# A nanobody against a Clostridium phosphohydrolase

The target is a metal dependent phosphohydrolase from Clostridium, or possibly one domain of it. The site is a helical surface that mixes aliphatic and aromatic side chains with lysines and polar amides.

Target sequence: MISPTITNQFNNNIEICKTLKILQTIKEKDINTYNHSVNVAKLTYDYCVYYDLDNKGNIFLSALLHDTGKIFIDPVILNKPGKLTNMEFSKIQQHPILGYEFLKQHNMGEYISQAALLHHICEDNKGGYPKFNIAKPDYIRLISICDSFEVMTCNNRLYQNRISTLKALEEIENNIGIQFNSRIANKFIDWIKDTQ

Starting nanobody (VHH): QVQLQESGGGLVQAGGSLRLSCAASERIFRRYDMGWFRQAPGREREFLAQIFPYEGFTYYAESVKDRTTISRDNAKNTVYLEMNNLNADDTGIYFCAAQEEIGEMEEDEVDYWGQGTQVTVSS

Computed backbone of the complex, before any changes:
């Protein structure tokens, strides 16, 4: 009965309680953000299981809470059909910093909080937001890919821009070295093709 | 159609322990939060514990967390509830529950209930 300490880490009632309360706040503010966040977390977790990664629990929680900062953005802007003005997009671009600060204030730790901060930074450091010159950890590279894939393939009735799995994988592949890390993106593509 | 099936109830002596099992269909077990409620005579159902399919994260009601363990066996598609140091107030019907929505289990958000299994604590 010498269970790994890692299993005991995931039985922290306080951390799970905080996560569930934050997730409820997201749901009450914007059901679309809640559904997206859950879908990204499930997708990210399934990747972790397929490749038998370490720390899958913290990666799951990081993905689940990556968009927390959207609770501070006007739902009218978040759910606007069609193109956003530059000002509206600038407001949405604040969610990584707002999410990071919120999660830190709730003592969710750097691992989980950092995913909120960095998930929109591009691999080439030329696009994305916020503007930091930093290399993302692999678990955040994965969350970034899962985030984009979910957006492209989700049946989101507001935008009606859903594309097929194969077209979404092509889009990911075409953005390797720009938005996405090549090693993680290629593993993601291989996994989806092997299982879907 | 039966999606959740509890077992392990019965008569237990005060100070003893219970171990309940809930066998679930593979579809539910893989994707649903699973948990346990209980209902004492004349009372509303009380949340006890839940376990997530994602890394087996657990969440316990404050009133029972110090003597309760929820666990899962992936090979058997089964969730277990163990509770120690039982007393008369633990007498009631224990229900397995499954909820697809990620969040605290709430009675009105539960998608599937088991039939319930009686636990009776005697002195």
């Amino acid at each position: 009965m010498i269970s790994p300490t890692i299993t005991n880490q995931f039985n922290n009632n306080i951390e799970i309680c905080k996560t569930l309360k934050i997730l409820q706040t997201i749901k009450e503010k914007d059901i679309n953000t809640y559904n997206h966040s859950v879908n990204v977390a499930k997708l990210t977790y399934d990747y972790c299981v397929y490749y038998d990664l370490d720390n899958k629990g913290n990666i799951f929680l990081s993905a689940l809470l990556h968009d927390t900062g959207k609770i501070f953005i006007d739902p009218v802007i978040l759910n606007k059909p069609g193109k956003l003005t530059n000002m509206e997009f600038s407001k949405i671009q604040q969610h990584p910093i707002l999410g990071y600060e919120f999660l830190k204030q709730h003592n969710m730790g750097e691992y989980i909080s950092q995913a909120a901060l960095l998930h929109h930074i591009c691999e080439d450091n030329k696009g994305g937001y916020p503007k930091f010159n930093i290399a993302k950890p692999d678990y955040i590279r994965l969350i970034s890919i899962c985030d984009s894939f979910e957006v492209m393939t989700c049946n989101n009735r507001l935008y009606q821009n859903r594309i097929s799995t194969l077209k979404a994988l092509e889009e990911i592949e075409n953005n390797i070295g720009i938005q996405f890390n090549s090693r993680i993106a290629n593993k993601f593509i291989d996994w989806i093709k092997d299982t879907q | 159609q039966v999606q959740l099936q509890e077992s392990g109830g019965g008569l237990v002596q005060a100070g003893g322990s219970l171990r309940l099992s809930c066998a679930a269909s593979e579809r539910i077990f893989r994707r649903y939060d699973m948990g346990w409620f209980r209902q004492a005579p004349g009372r509303e159902r009380e949340f006890l514990a839940q376990i997530f399919p994602y890394e087996g994260f657990t969440y316990y009601a404050e009133s029972v967390k110090d003597r309760t363990t929820i666990s899962r066996d992936n090979a058997k598609n089964t969730v277990y509830l163990e509770m120690n140091n039982l007393n008369a107030d633990d007498t009631g019907i224990y229900f397995c529950a499954a909820q697809e929505e990620i969040g605290e289990m709430e009675e009105d958000e539960v998608d599937y209930w088991g039939q319930g299994t009686q636990v009776t604590v005697s002195s």

Every structure and outcome here comes from a computer model's assessment of the interface, not from measurement. Numbering runs sequentially along each chain, without an antibody scheme. Each candidate is made from, and compared with, the reference, meaning the best design so far.

## CDR2 and the surface around target Y45

Q: What does Y54G, in the binder's CDR2 loop, do?

A: Predicted affinity decreases sharply. Binder Y54 lies against target K42, Y45 and F60, while the glycine candidate cannot be placed reliably. Glycine removes the ring and loosens the backbone, and either change could contribute.

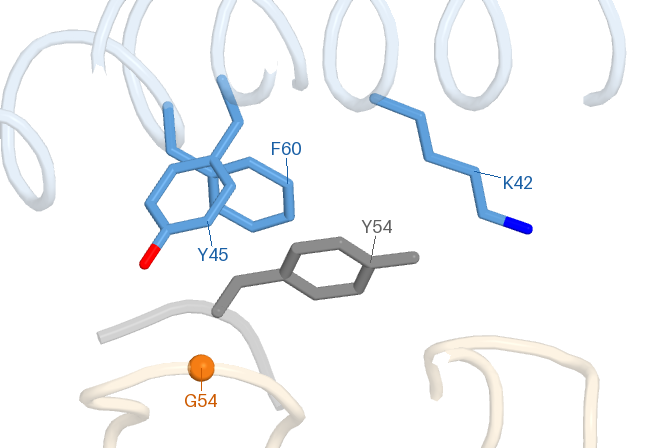
Y54G laid onto the reference pose near target K42, Y45 and F60, with the old side chain gray, the new one orange and target residues blue. These views use one predicted model apiece and draw its polar contacts as dashes; a bond that most other predictions lack is treated as absent in the text.

Q: How does the neighboring mutation E55F fare?

A: Computed binding goes far down. Binder E55 hydrogen bonds to target Y45, including through the backbone, and rests against Y45, K56 and G57. Phenylalanine yields no dependable pose, possibly because its ring cannot take over the carboxylate's polar role.

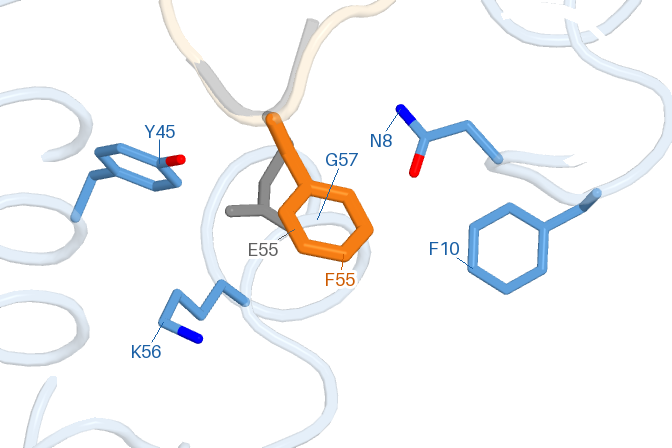
E55F beside target Y45, K56 and G57.

Q: What follows from Y54L/E55W/G56N/F57Y in CDR2?

A: This set is expected to reduce affinity greatly. Besides altering binder Y54 and E55, it adds a hydroxyl to F57, which sits against target I16, G57 and L61, and replaces binder G56, which has no stable contact. The resulting pose is uncertain, and no single mutation can be blamed.

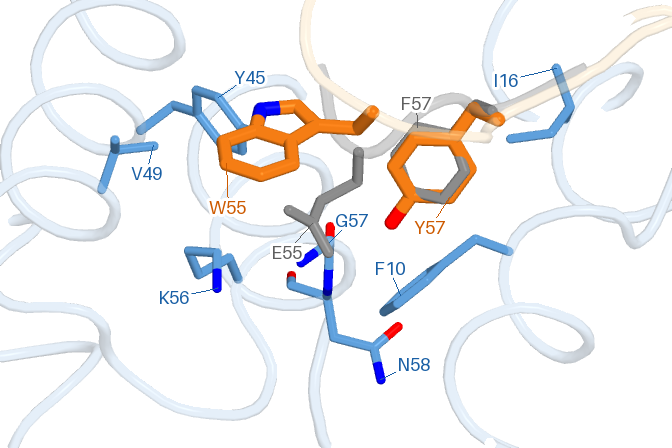
E55W and F57Y laid onto the reference pose near target I16, Y45, K56 and G57.

## CDR3 and CDR2 across the helical face

Q: What happens with G103F in CDR3?

A: Predicted affinity decreases. Binder G103 only grazes target L20, and phenylalanine brushes L20, Q24, K27 and Y34 without settling against any. The ring seems to add bulk without useful packing.

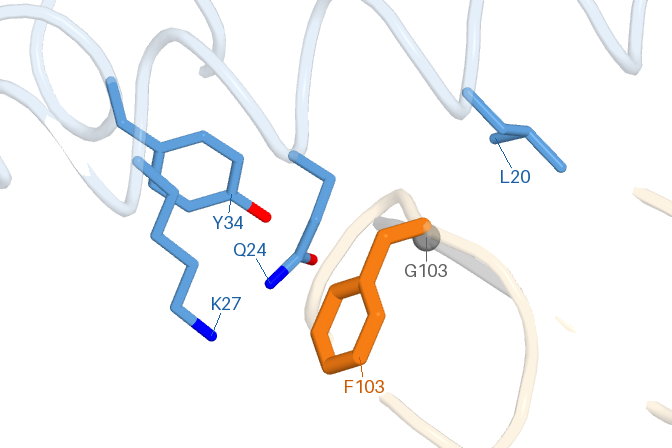
G103F among target L20, Q24, K27 and Y34.

Q: How does CDR3 respond to I102T?

A: Computed binding goes down. Binder I102 packs against target L23 and V38 and makes a backbone hydrogen bond to Y34. Threonine keeps that bond and the V38 contact but loses L23, suggesting that this nonpolar patch prefers the longer hydrocarbon side chain.

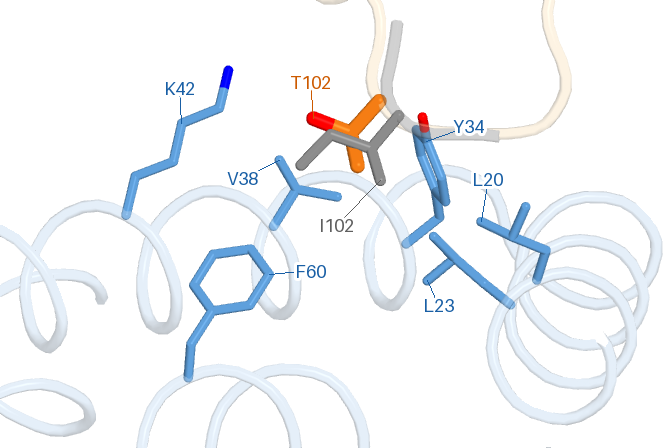
I102T near target L23, Y34 and V38.

Q: Back in CDR2, what is the effect of Y54S?

A: A large decrease in affinity is predicted. The model finds no trustworthy placement once serine replaces the ring that meets target K42, Y45 and F60. Together with Y54G, this implies that tyrosine's broad surface matters and that a small hydroxyl-bearing residue is no substitute.

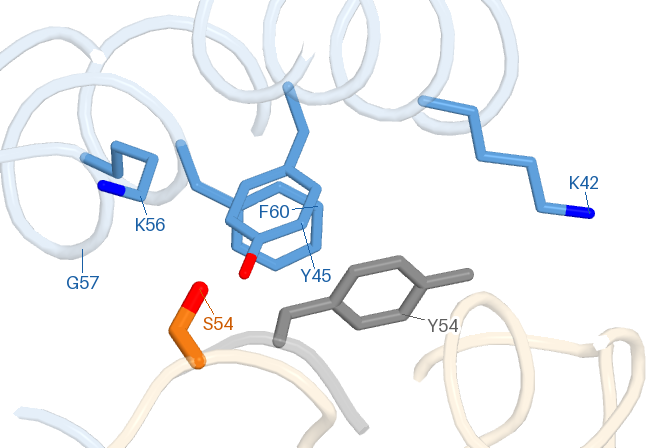
Y54S beside target K42, Y45 and F60.

Q: What does T58V/Y59T/G103V/E104P, spanning CDR2 and CDR3, do?

A: Predicted affinity increases, and this candidate becomes the reference. In CDR2, V58 only skims target N13, where threonine skims I16 too. T59 packs against target I16 and C17, replacing tyrosine's contacts with N13, C17 and L20.

In CDR3, V103 settles against target Q24, while P104 keeps glutamate's L20 contact and adds K21 and Q24. Binder E101 also gains a hydrogen bond to target Y34. Valine and proline restrict backbone motion and may steady the loop against the helix, although the mutations' contributions cannot be separated here.

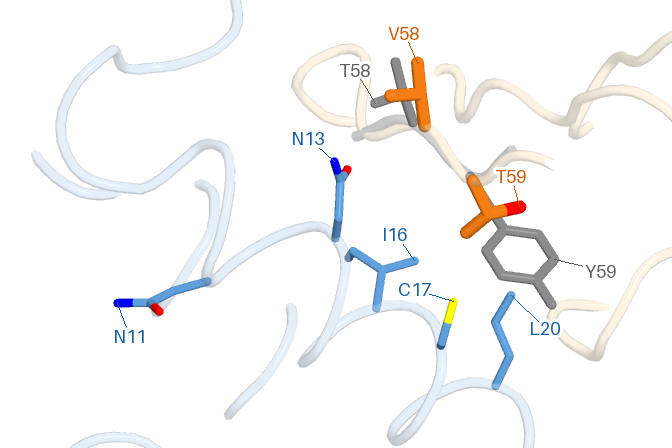
Y59T and T58V near target N13, I16, C17 and L20.

Q: How does T59Y/E100D/V103E/M105L, in the same loops, compare with this reference?

A: It is expected to reduce affinity. Binder D100, at a position previously without steady contact, forms a salt bridge to target K42, and E103 trades Q24 packing for one to K27. The restored Y59 meets target C17 and L20 instead of I16 and C17, while binder position 105 stays uninvolved.

The pose also shifts. Binder F57 gains target F60, but binder F52, E101 and P104 lose packing against I16, Y34 and Q24, respectively. Exposed charge pairs compete with water and may not repay those losses.

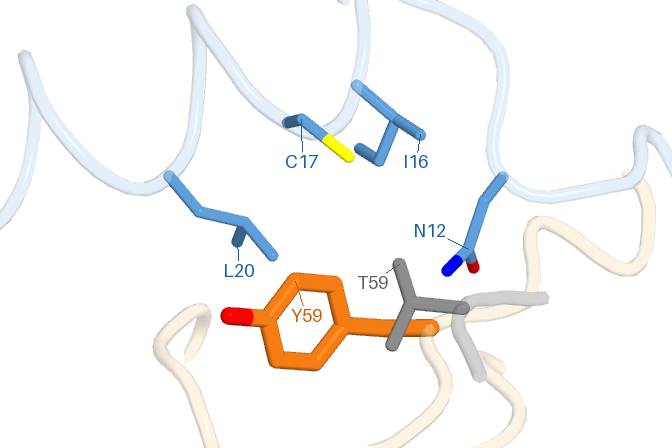
T59Y beside target N12, I16, C17 and L20.

Q: What does P104L alone do to CDR3?

A: Computed binding goes down. Leucine retains target L20 but lacks proline's contacts with K21 and Q24. Proline's compact ring and constrained backbone probably suit this spot better than a larger, flexible side chain.

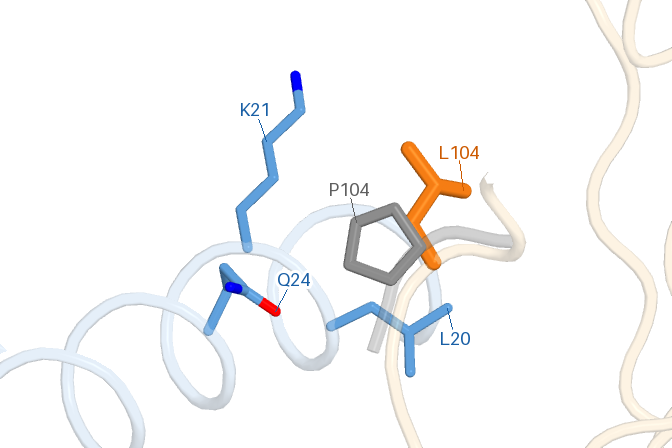
P104L near target L20, K21 and Q24.

Q: And V103Y, next to it?

A: Predicted affinity decreases. Tyrosine keeps valine's contact with target Q24 and reaches K27, but binder I102 loses target L23. I102T loses the same contact, so a large ring here may cost more by disturbing its neighbor than it gains directly.

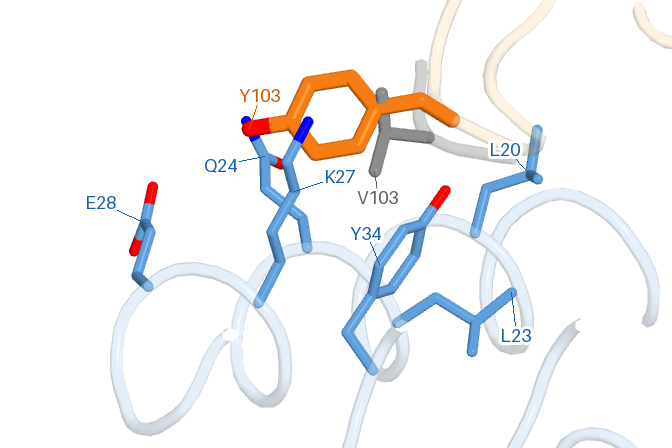
V103Y among target L23, Q24, K27 and Y34.

## The loops near target Y45, K27 and L20

Q: What is the outcome of E55L in CDR2?

A: Computed binding goes down steeply. Leucine still lies against target Y45, K56 and G57, but the hydrogen bonds to Y45 disappear. New packing by binder V58 against target Q9 and by E101 against K27 does not compensate. As with E55F, the likely lesson is that this position needs glutamate's polar chemistry.

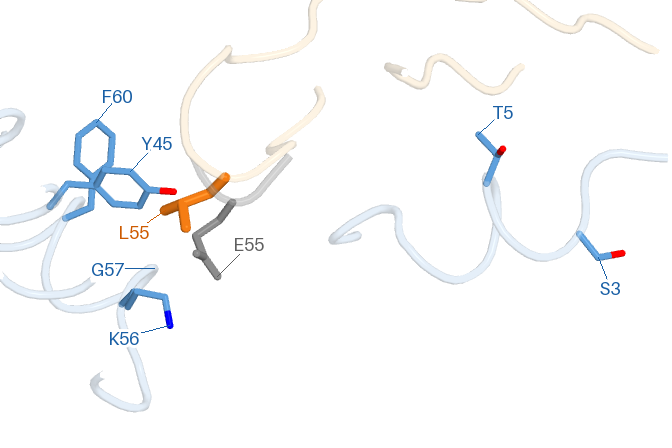
E55L beside target Y45, K56, G57 and F60.

Q: What comes of Y54L/E101T/P104Q/E109G, across CDR2 and CDR3?

A: Predicted affinity decreases greatly. In the reference, binder E101 and E109 form salt bridges to target K27, and E101 also packs against and hydrogen bonds to Y34. The candidate removes those charges along with the binder's Y54 and P104 rings. It has no reliable pose, and each mutation's share of the loss is unknown.

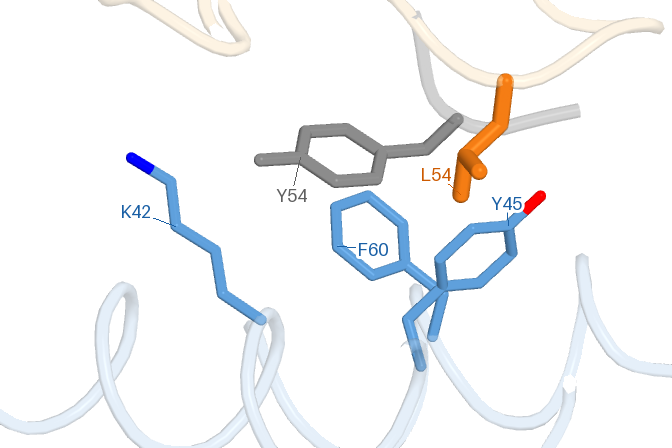
Y54L laid onto the reference pose near target K42, Y45 and F60.

Q: How does F52Y in CDR2 turn out?

A: It is expected to reduce affinity strongly. Binder F52 rests on target I16 and L20, and with tyrosine the model cannot settle on a placement. The added hydroxyl may crowd this nonpolar patch or be buried without a hydrogen-bond partner.

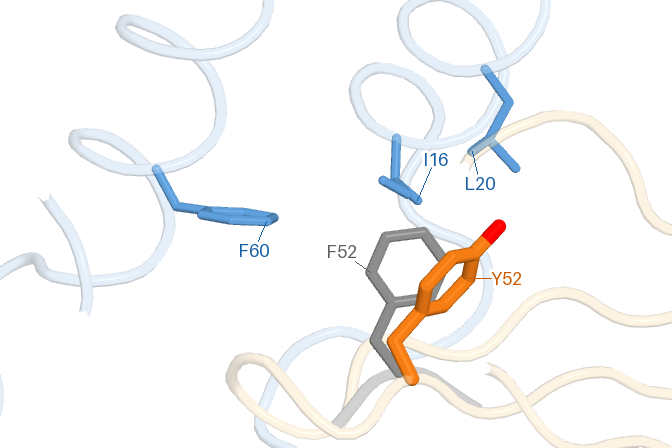
F52Y near target I16, L20 and F60.

Q: What about Y54N/F57N/V103A/P104A, in CDR2 and CDR3?

A: Computed binding goes far down. Binder F57 covers target N12, I16, G57 and L61 in the reference, and both it and Y54 become small amides. The alanines trim the side chains facing target L20, K21 and Q24. Lost nonpolar surface is a plausible cause, but no credible pose emerges to confirm it.

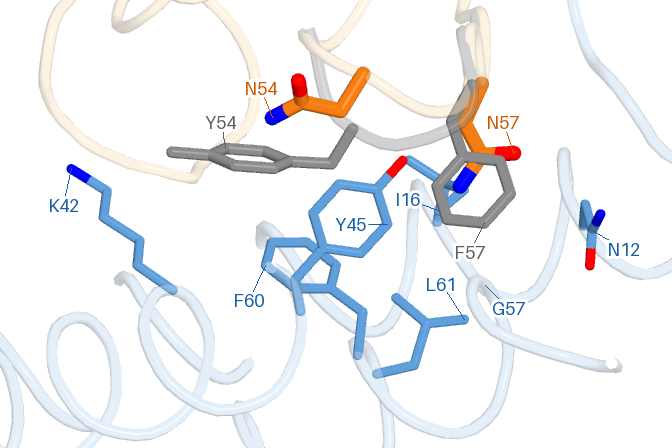
F57N and Y54N laid onto the reference pose near target I16, K42, Y45, F60 and L61.

Q: What does E101A/I102Y/V103W/P104I do within CDR3?

A: A steep decrease in affinity is predicted. The set removes binder E101's charge beside target K27, puts large rings where I102 meets L23, V38 and L64 and where V103 meets Q24, and gives up the proline. Crowding and lost polar contacts could both contribute, though the pose is too uncertain to tell.

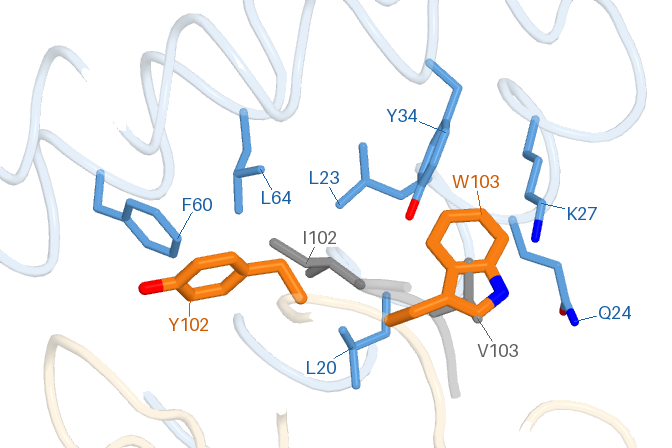
I102Y and V103W laid onto the reference pose near target L23, Q24, Y34 and L64.

Q: How does the single CDR3 mutation I102D fare?

A: Predicted affinity decreases sharply. Aspartate brings a charge to where isoleucine nestles among target L23, V38 and L64, and no convincing pose remains. Burying a carboxylate is costly, which would explain why this does more harm than the uncharged threonine.

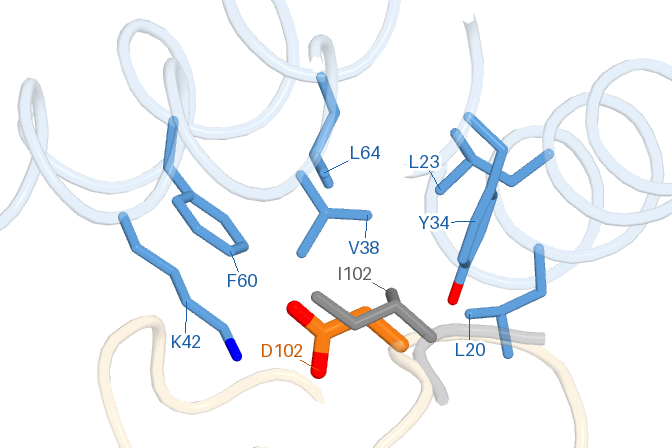
I102D laid onto the reference pose near target L23, Y34, V38 and L64.

Q: What is the effect of F52L in CDR2?

A: Predicted affinity increases greatly, making this candidate the reference. Phenylalanine's packing against target I16 and L20 gives way to a light touch on F60, so the contacts do not explain the gain. One reading, consistent with F52Y, is that space is tight and a smaller nonpolar residue lets its neighbors seat better.

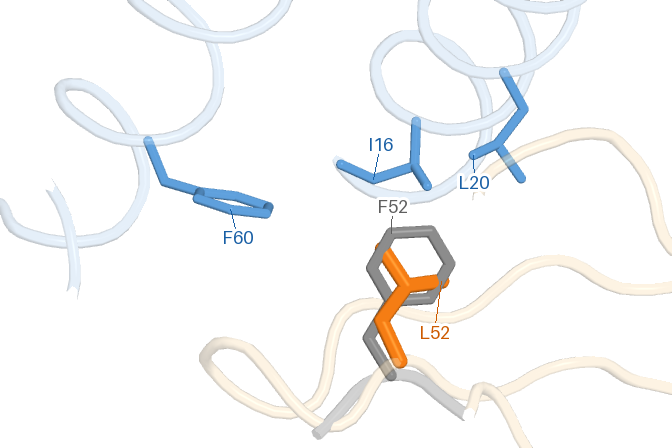
F52L near target I16, L20 and F60.

## CDR1 and target D46

Q: What happens with R31Y in CDR1?

A: It is expected to enhance affinity, and the mutation is kept. Binder R31 forms a salt bridge to target D46, whereas tyrosine makes no lasting contact. The bridge appears dispensable, but the contacts offer no reason for the improvement.

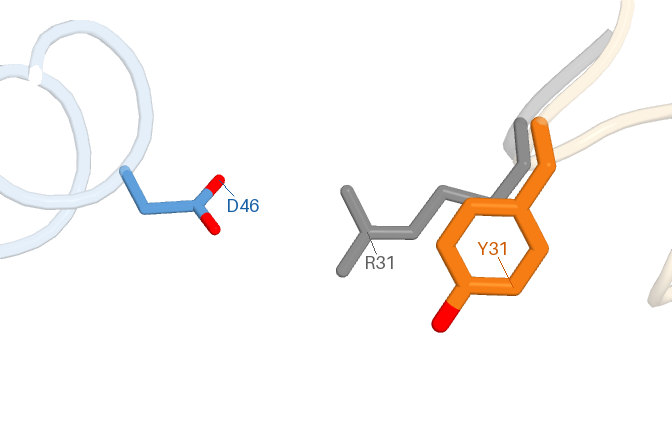
R31Y beside target D46.

## The whole interface

The best design carries R31Y/F52L/T58V/Y59T/G103V/E104P. Its predicted affinity is far above that of the starting nanobody, and its interface is modelled with confidence.

Final sequence: QVQLQESGGGLVQAGGSLRLSCAASERIFRYYDMGWFRQAPGREREFLAQILPYEGFVTYAESVKDRTTISRDNAKNTVYLEMNNLNADDTGIYFCAAQEEIVPMEEDEVDYWGQGTQVTVSS

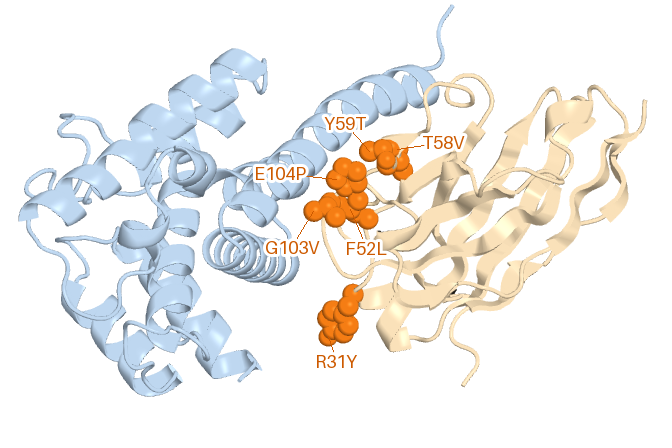
The whole final complex, with the target pale blue, the binder pale orange and side chains that differ from the start as orange spheres.

In CDR2, the predictions favor tyrosine at 54 against target K42, Y45 and F60, glutamate at 55 to hydrogen bond with Y45, and leucine at 52, which rests on target L20 in the final model. Binder F57 and T59 cover the surface around target I16, and framework Y60 makes a backbone hydrogen bond to target N13, though none of these is tested alone.

In CDR3, they favor isoleucine at 102 among target L23, V38 and L64, followed by a compact valine and proline along the helix bearing Q24. Binder E101 and E109 pair with target K27, but their individual value is not isolated.

The predictions argue against small residues at binder position 54, nonpolar replacements at 55, tyrosine at 52, polar or charged residues at 102, aromatic rings at 103 and leucine at 104. Overall, they favor side chains that match the local space and polarity over added bulk or extra salt bridges.